Engineer: The target is the probable endolytic peptidoglycan transglycosylase RlpA from Sphingobacteriaceae.

Target sequence: MKYFLLLSFCLVFTQVKAQRSGPSNDPDNIEKTVLATYYHRKFEGRRTSSGVKYRAKQLTAAHRTLPMGTLITVTNPDNGKSVIVKVNDRGPFSKKLAIDLSESAAKQIGIYHKGIASVNLNYTLE

Starting minibinder: EEREEAFEEMFEILRSGSPMIALVILHQLLRLMKDADFDDEKLDDMSHDELIEALAELAESLSDEQREDLFDMVEDFAEMEREDQQ

Predicted structure:
Amino acid sequence: MKYFLLLSFCLVFTQVKAQRSGPSNDPDNIEKTVLATYYHRKFEGRRTSSGVKYRAKQLTAAHRTLPMGTLITVTNPDNGKSVIVKVNDRGPFSKKLAIDLSESAAKQIGIYHKGIASVNLNYTLE
Amino acid sequence: EEREEAFEEMFEILRSGSPMIALVILHQLLRLMKDADFDDEKLDDMSHDELIEALAELAESLSDEQREDLFDMVEDFAEMEREDQQ
């Protein structure tokens, strides 16, 4: 393990890097390219499958199978923008679609006006 | 009467649009209704005409609020398609 005294720029990283060294080849880490939609504005205030209300300004998503509370990094490959969303709902119920994003998440990665967009998902199974 | 004319205009918009937009609208409308018994594999196999027919059948059972939600979805997606083609 190489720490700090060599370059002094990894003080913050020592706690994180001590857990693992080298590339992120964690077998529980999943990365895939999928089709995404986002909630229509009429969903505001409707209860999700988790029981909480959908809020367009929160960074959340629907997924068919991932546990509630799972964090997903969603990247738009066309512009490289990313957002982290929390799974709080079930769906979408078409196998052609893997994820429904909140409106704010879709806006942050620049897919709000496309209806359906290809995105990269990155998440860790627990 | 006036309701029937609005439906006809909406379905003309859906027929002129893409099949994927009809799929998204049907999917989202079913989620707003919390239809837990819906078979999602059926959505994947539906043609454009079948999606529109399913929306037409569903619209007959919608409440006034749900019908307004459907009209708003169709109008919003039609605007998106026009902007994409400019």

Analyst: All structures and outcomes here are computed predictions, not experimental measurements.

Engineer: The first trial is L23->Q in the binder's helix 2, where leucine only grazes target S94 and K96. What happens?

Analyst: The modelled interaction gets weaker, so the starting design remains the template, the best design so far. The variant cannot be placed reliably on the target. One possibility is that a polar amide is a poor substitute at a partly sheltered position.

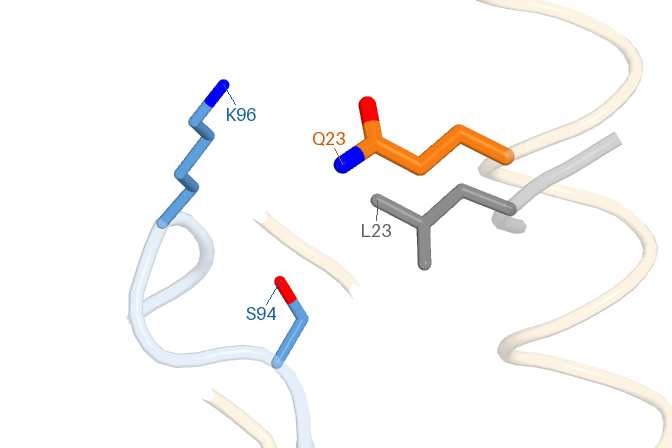
Binder L23->Q, with the old side chain in gray, the new one in orange, and target S94 and K96 in blue. Only one of the repeated predictions is pictured each time, with dashes for its possible hydrogen bonds; the discussion ignores those that don't recur across predictions.

Engineer: What about M73->R in helix 5? The methionine rests against target H40.

Analyst: It is predicted to weaken binding, and the template keeps M73. No dependable binding geometry emerges. Arginine may be unwelcome because it brings positive charge toward a stretch of the target that already carries R41 and K42.

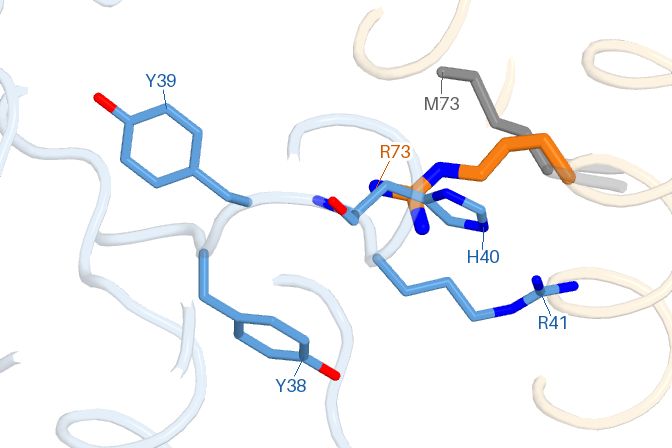
M73->R laid onto the earlier design's pose, beside target Y38, Y39, H40 and R41.

Engineer: Next come M20->L, H27->N, L43->V and E81->D together. Binder M20 lies against target I116, while H27 contacts target P92 and F93 and hydrogen-bonds to D100 and the F93 backbone. Binder L43 skims target F93 and S94, and E81 has no lasting contact.

Analyst: The modelled interaction gets stronger, and all four replacements enter the template. L20 still meets target I116. N27 keeps the hydrogen bonds and sits against target P92 and L97, V43 settles onto target S94, and D81 stays unengaged. Elsewhere, binder L23 gains target L97 and binder D84 gains target K114, while binder L32 loses target R46. The compact asparagine may let helix 2 fit more closely, but no single replacement can take the credit.

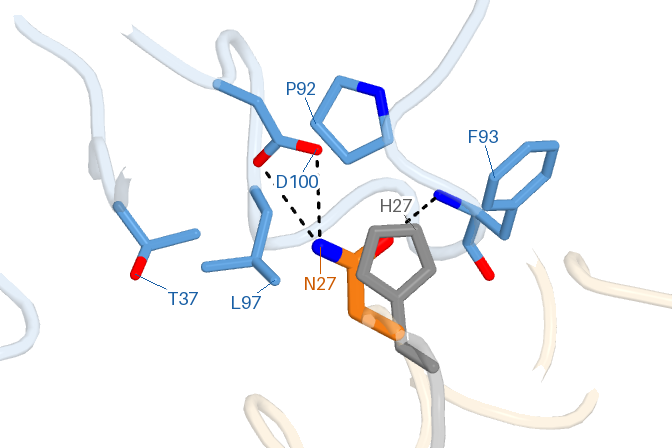
H27->N among target T37, P92, F93, L97 and D100.

Engineer: How does R31->L fare? This helix 2 arginine forms salt bridges with target D89 and D100, hydrogen-bonds to Y39 and the R90 backbone, and lies along Y39 and F43.

Analyst: Predicted binding weakens, so R31 stays. Leucine touches target F43 and F93 but makes none of the polar links. Binder L32 and D44 gain contact with target R46 and S94, respectively, and D44 loses a hydrogen bond to the target K96 backbone. The site appears to need a positive tip as well as a nonpolar stalk.

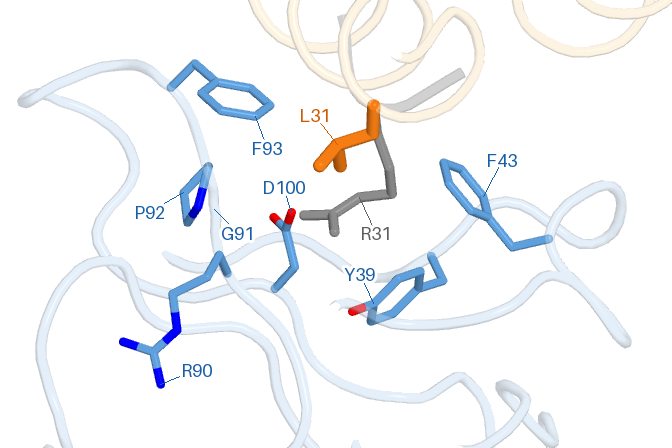
R31->L with target Y39, F43, R90, F93 and D100.

Engineer: And D40->M in helix 3, where aspartate leans on target F93?

Analyst: The modelled interaction is essentially unchanged, and the template keeps D40. Methionine also meets target F93, while binder D44 loses its hydrogen bond to the target K96 backbone and binder D84 leaves target K114. Those losses may offset any benefit of a greasier side chain beside the ring.

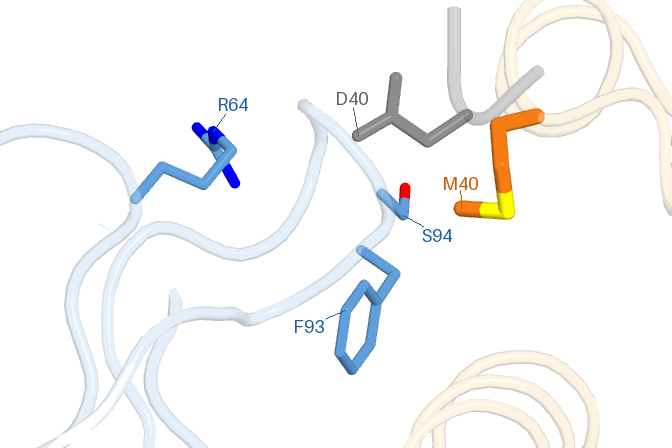
D40->M near target R64, F93 and S94.

Engineer: What does M73->I do at the methionine that contacts target H40?

Analyst: It is predicted to strengthen binding, and I73 joins the template. Isoleucine touches the same histidine, so the contacts alone do not explain the gain. Its branched, less flexible side chain may offer a firmer nonpolar surface, without the charge that arginine brings.

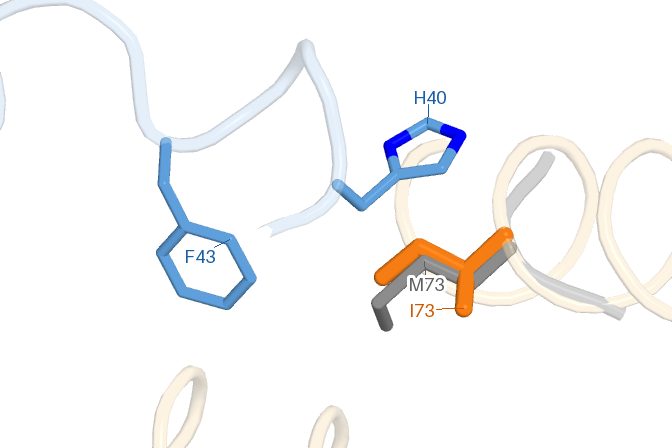
M73->I beside target H40 and F43.

Engineer: The next trial combines L20->F, Q28->R, L32->R and E41->Q. Binder L20 touches target I116, Q28 hydrogen-bonds to the target backbone at Y38 and H40, and L32 touches target F43. E41 has no consistent partner.

Analyst: The modelled interaction gets much weaker, and the template stands. The complex is too uncertain to read new contacts from. Losing the glutamine's hydrogen bonds while adding arginines near target K42 and R46 is a plausible cause, though the four effects cannot be separated.

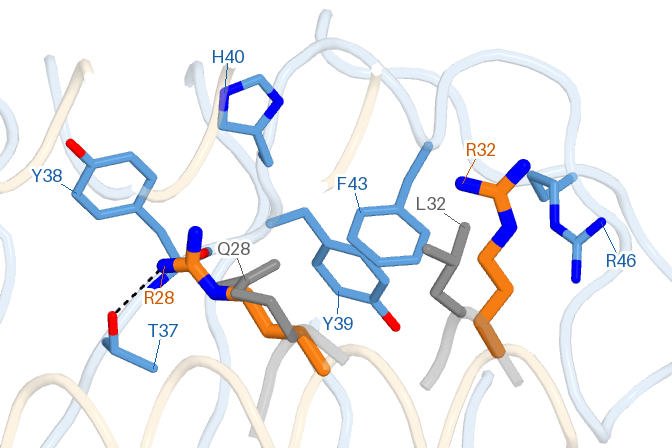
Q28->R and L32->R with target Y38, H40, F43 and R46.

Engineer: What about N27->K? The asparagine sits against target P92 and L97 and hydrogen-bonds to D100 and the F93 backbone.

Analyst: Predicted binding falls sharply, so N27 is retained. Lysine keeps the bond to target F93 and reaches S94, but gives up P92, L97 and D100. Binder L23 also loses target L97, and binder L30 and R31 lose target F93. New contacts from binder L32 to target R46 and binder D44 to target S94 do not compensate. Lysine is probably too long for this spot, however attractive the nearby acid looks.

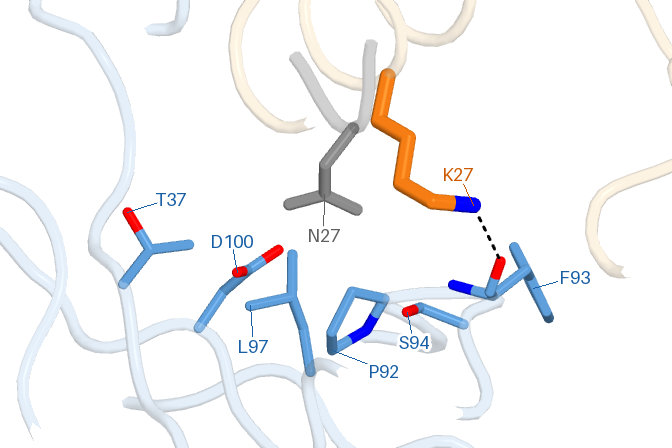
N27->K among target P92, F93, S94, L97 and D100.

Engineer: And I73->H, replacing the isoleucine against target H40?

Analyst: That makes the modelled interaction much weaker, and I73 stays. There is no trustworthy placement for the variant. Taken with the arginine result, it suggests that this position prefers a nonpolar aliphatic side chain to a polar or charged one.

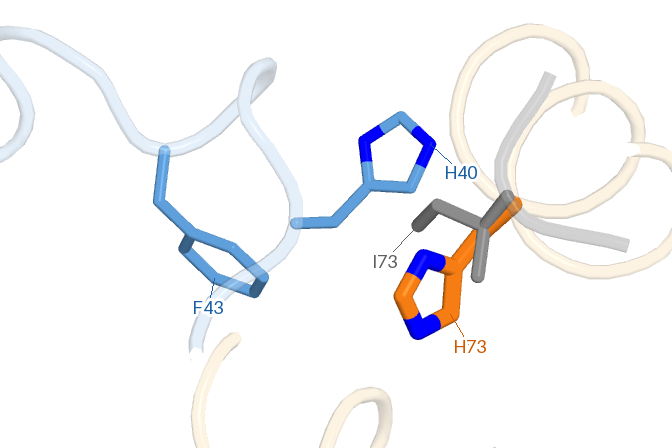
I73->H next to target H40 and F43.

Engineer: Further along helix 5, M80 contacts target Y112. What comes of M80->I?

Analyst: The modelled interaction gets stronger, and the template takes I80. Isoleucine lies against target H113 and K114 instead of Y112. The shorter, branched shape probably fits better against this part of the target helix.

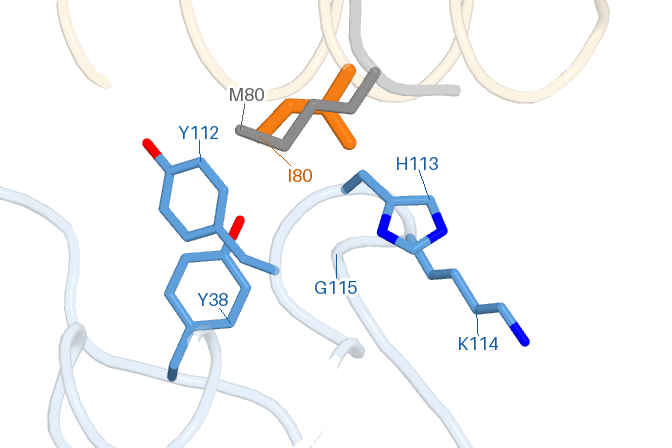
M80->I with target Y38, Y112, H113, K114 and G115.

Engineer: How about F77->Y? That helix 5 ring nestles against target Y38, H40 and G115.

Analyst: It is predicted to weaken binding greatly, so F77 remains. Tyrosine keeps those neighbours and even adds a hydrogen bond to the target Y38 backbone. Binder V24 and E41 pick up target T37 and K95, respectively, while binder I80 loses target H113. These changes hardly explain so large a drop. Perhaps burying the hydroxyl costs more, in lost water contacts or crowding, than its hydrogen bond returns.

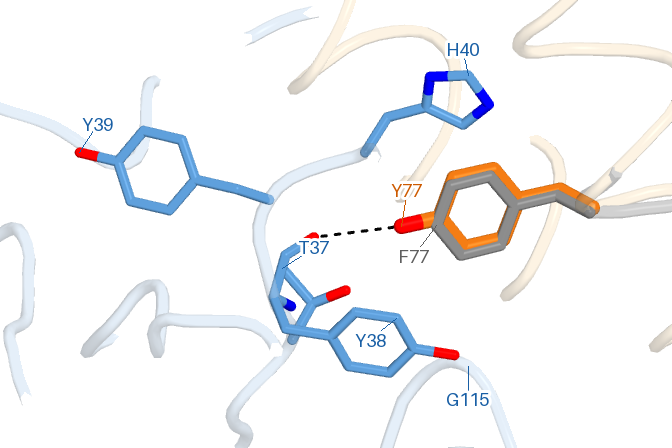
F77->Y beside target T37, Y38, H40 and G115.

Engineer: Next is I21->N in helix 2, where isoleucine just brushes target K114.

Analyst: Predicted binding stays about level, and the template keeps I21. Asparagine finds no regular partner. Binder D84 gains target K114, and the backbone of binder D44 loses its hydrogen bond to target K96. Position 21 seems to contribute little directly.

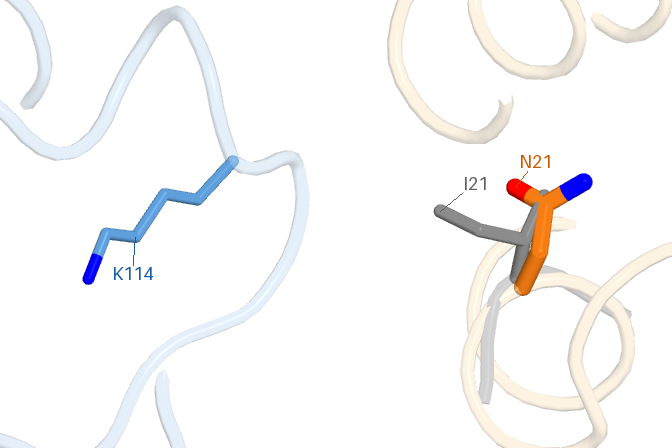
I21->N near target K114.

Engineer: What about E41->D in helix 3? The template's glutamate has no persistent contact with the target.

Analyst: The modelled interaction is much the same, so E41 stays. Aspartate does contact target K95 and forms a salt bridge with it. A likely explanation is that exposed charge pairs gain little, because water already solvates both partners well.

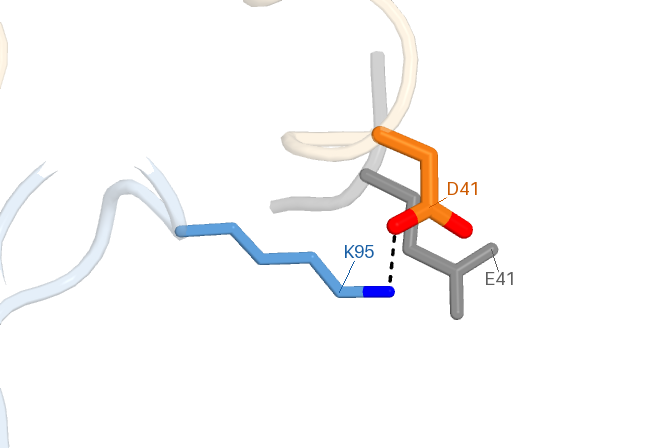
E41->D beside target K95.

Engineer: Now L23->Q, R31->L, F77->Y and I80->L together. Binder L23 touches target K96 and L97, and R31 has its network around target Y39, D89 and D100. F77 meets target Y38, H40 and G115, and I80 meets target H113 and K114.

Analyst: Binding is predicted to be far weaker, and none is adopted. The variant has no reliable docked arrangement. The first three replacements are each unfavourable alone, so their costs probably accumulate. The effect of I80->L itself remains unknown.

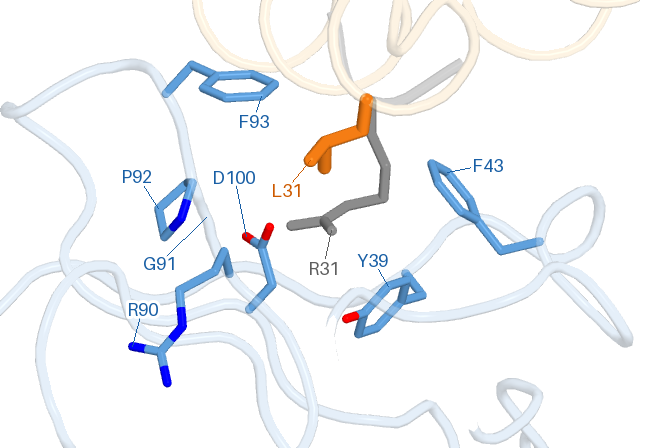
R31->L from the combined trial, with target Y39, F43, F93 and D100.

Engineer: Another set is D44->S, D69->A, I73->M and D76->A. Binder D44 hydrogen-bonds with target S94, K95 and K96, and D69 pairs with target K42. I73 and D76 both touch target H40, with D76 also hydrogen-bonding to it and forming a salt bridge with target R41.

Analyst: The modelled interaction weakens greatly, leaving the template as it is. The new contacts cannot be assigned with confidence. The set strips acids from beside two basic stretches of the target and undoes the favourable isoleucine, which probably explains the drop, but each aspartate's share is unresolved.

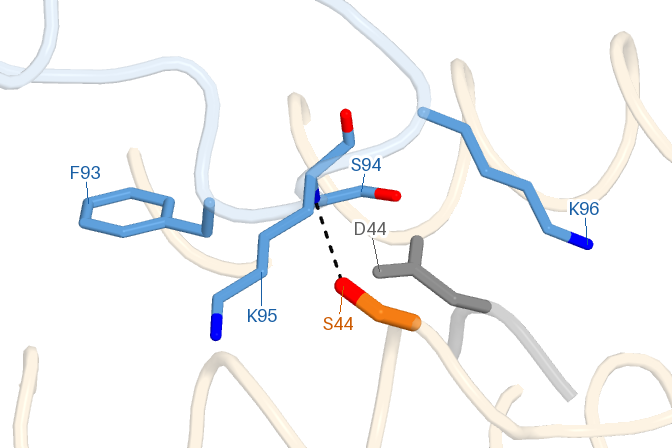
D44->S with target F93, S94, K95 and K96.

Engineer: What happens with L62->A? This leucine lies in a binder loop and makes no sustained target contact.

Analyst: Predicted binding becomes much weaker, so L62 is kept. Alanine does not engage the target either, and the contacts offer no explanation. Leucine may support the binder's own fold, holding the interface helices in position.

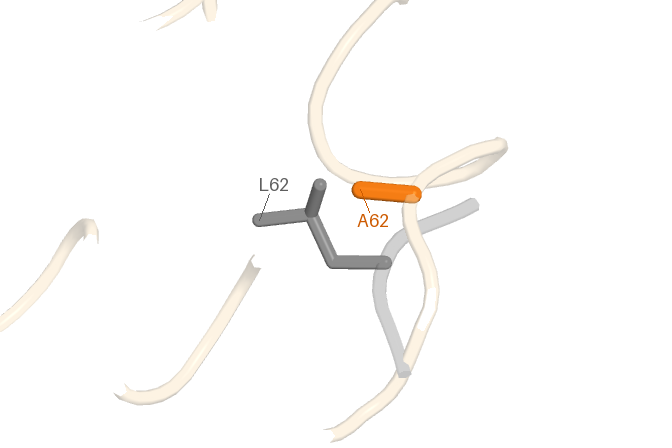
L62->A, with no target residue close enough to be drawn.

Engineer: And V24->I, I25->V, K34->R and D40->A together? Binder V24 touches target I116 and D40 touches target F93, while I25 and K34 have no stable partners on the target.

Analyst: The modelled interaction gets weaker, and the template is unchanged. I24 reaches target G115 as well as I116, A40 only skims target F93, and V25 and R34 remain unengaged. Crowding at position 24 or reduced contact at 40 could be responsible, but this trial isolates neither.

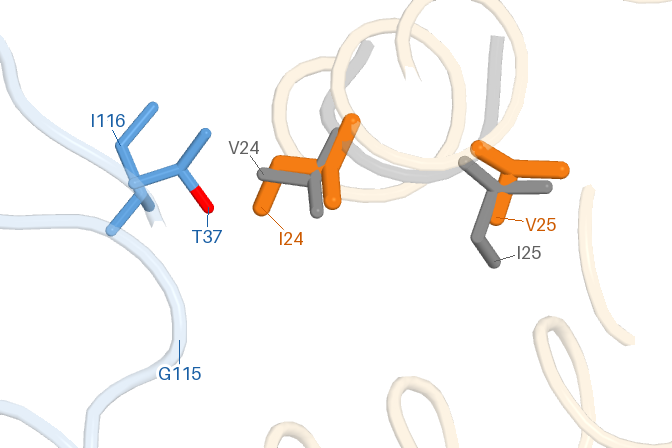
V24->I and I25->V near target T37, G115 and I116.

Engineer: Which design comes out best overall?

Analyst: The template carrying M20->L, H27->N, L43->V, M73->I, M80->I and E81->D. Its predicted binding is far stronger than the starting design's, and its interface is modelled with confidence.

Final sequence: EEREEAFEEMFEILRSGSPLIALVILNQLLRLMKDADFDDEKVDDMSHDELIEALAELAESLSDEQREDLFDIVEDFAEIDREDQQ

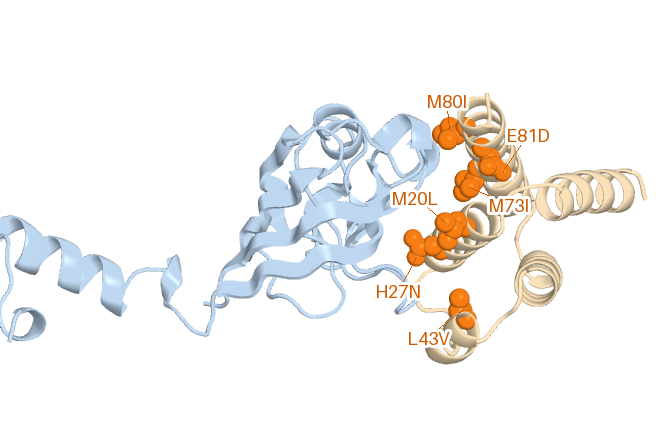
The whole final complex, with the target in pale blue, the binder in pale orange, and side chains that differ from the start as orange spheres.

Engineer: So what does this target want from a binder?

Analyst: On binder helix 2, the predictions favor a compact hydrogen-bonding residue at 27 and arginine at 31, both reaching target D100, with R31 also engaging target D89 and Y39. Binder Q28 bonds to the target backbone, and nonpolar residues at 20, 23, 24, 30 and 32 cover target I116, L97, F93 and F43.

On helix 5, they favor isoleucine at 73, phenylalanine at 77 and isoleucine at 80, against target Y38, H40 and H113 to G115. Binder aspartates 69, 72 and 76 complement target R41 and K42, while D44 in helix 3 holds the target's S94 to K96 loop, although none of these acids is tested alone.

The predictions argue against polar replacements at 23, 73 and 77, lysine at 27, leucine at 31, and trimming L62 to alanine. Adding positive charge or removing acids near the target's basic stretches also looks risky. The single replacements at 21, 40 and 41 make little difference, and an extra hydrogen bond or salt bridge does not by itself ensure stronger predicted binding.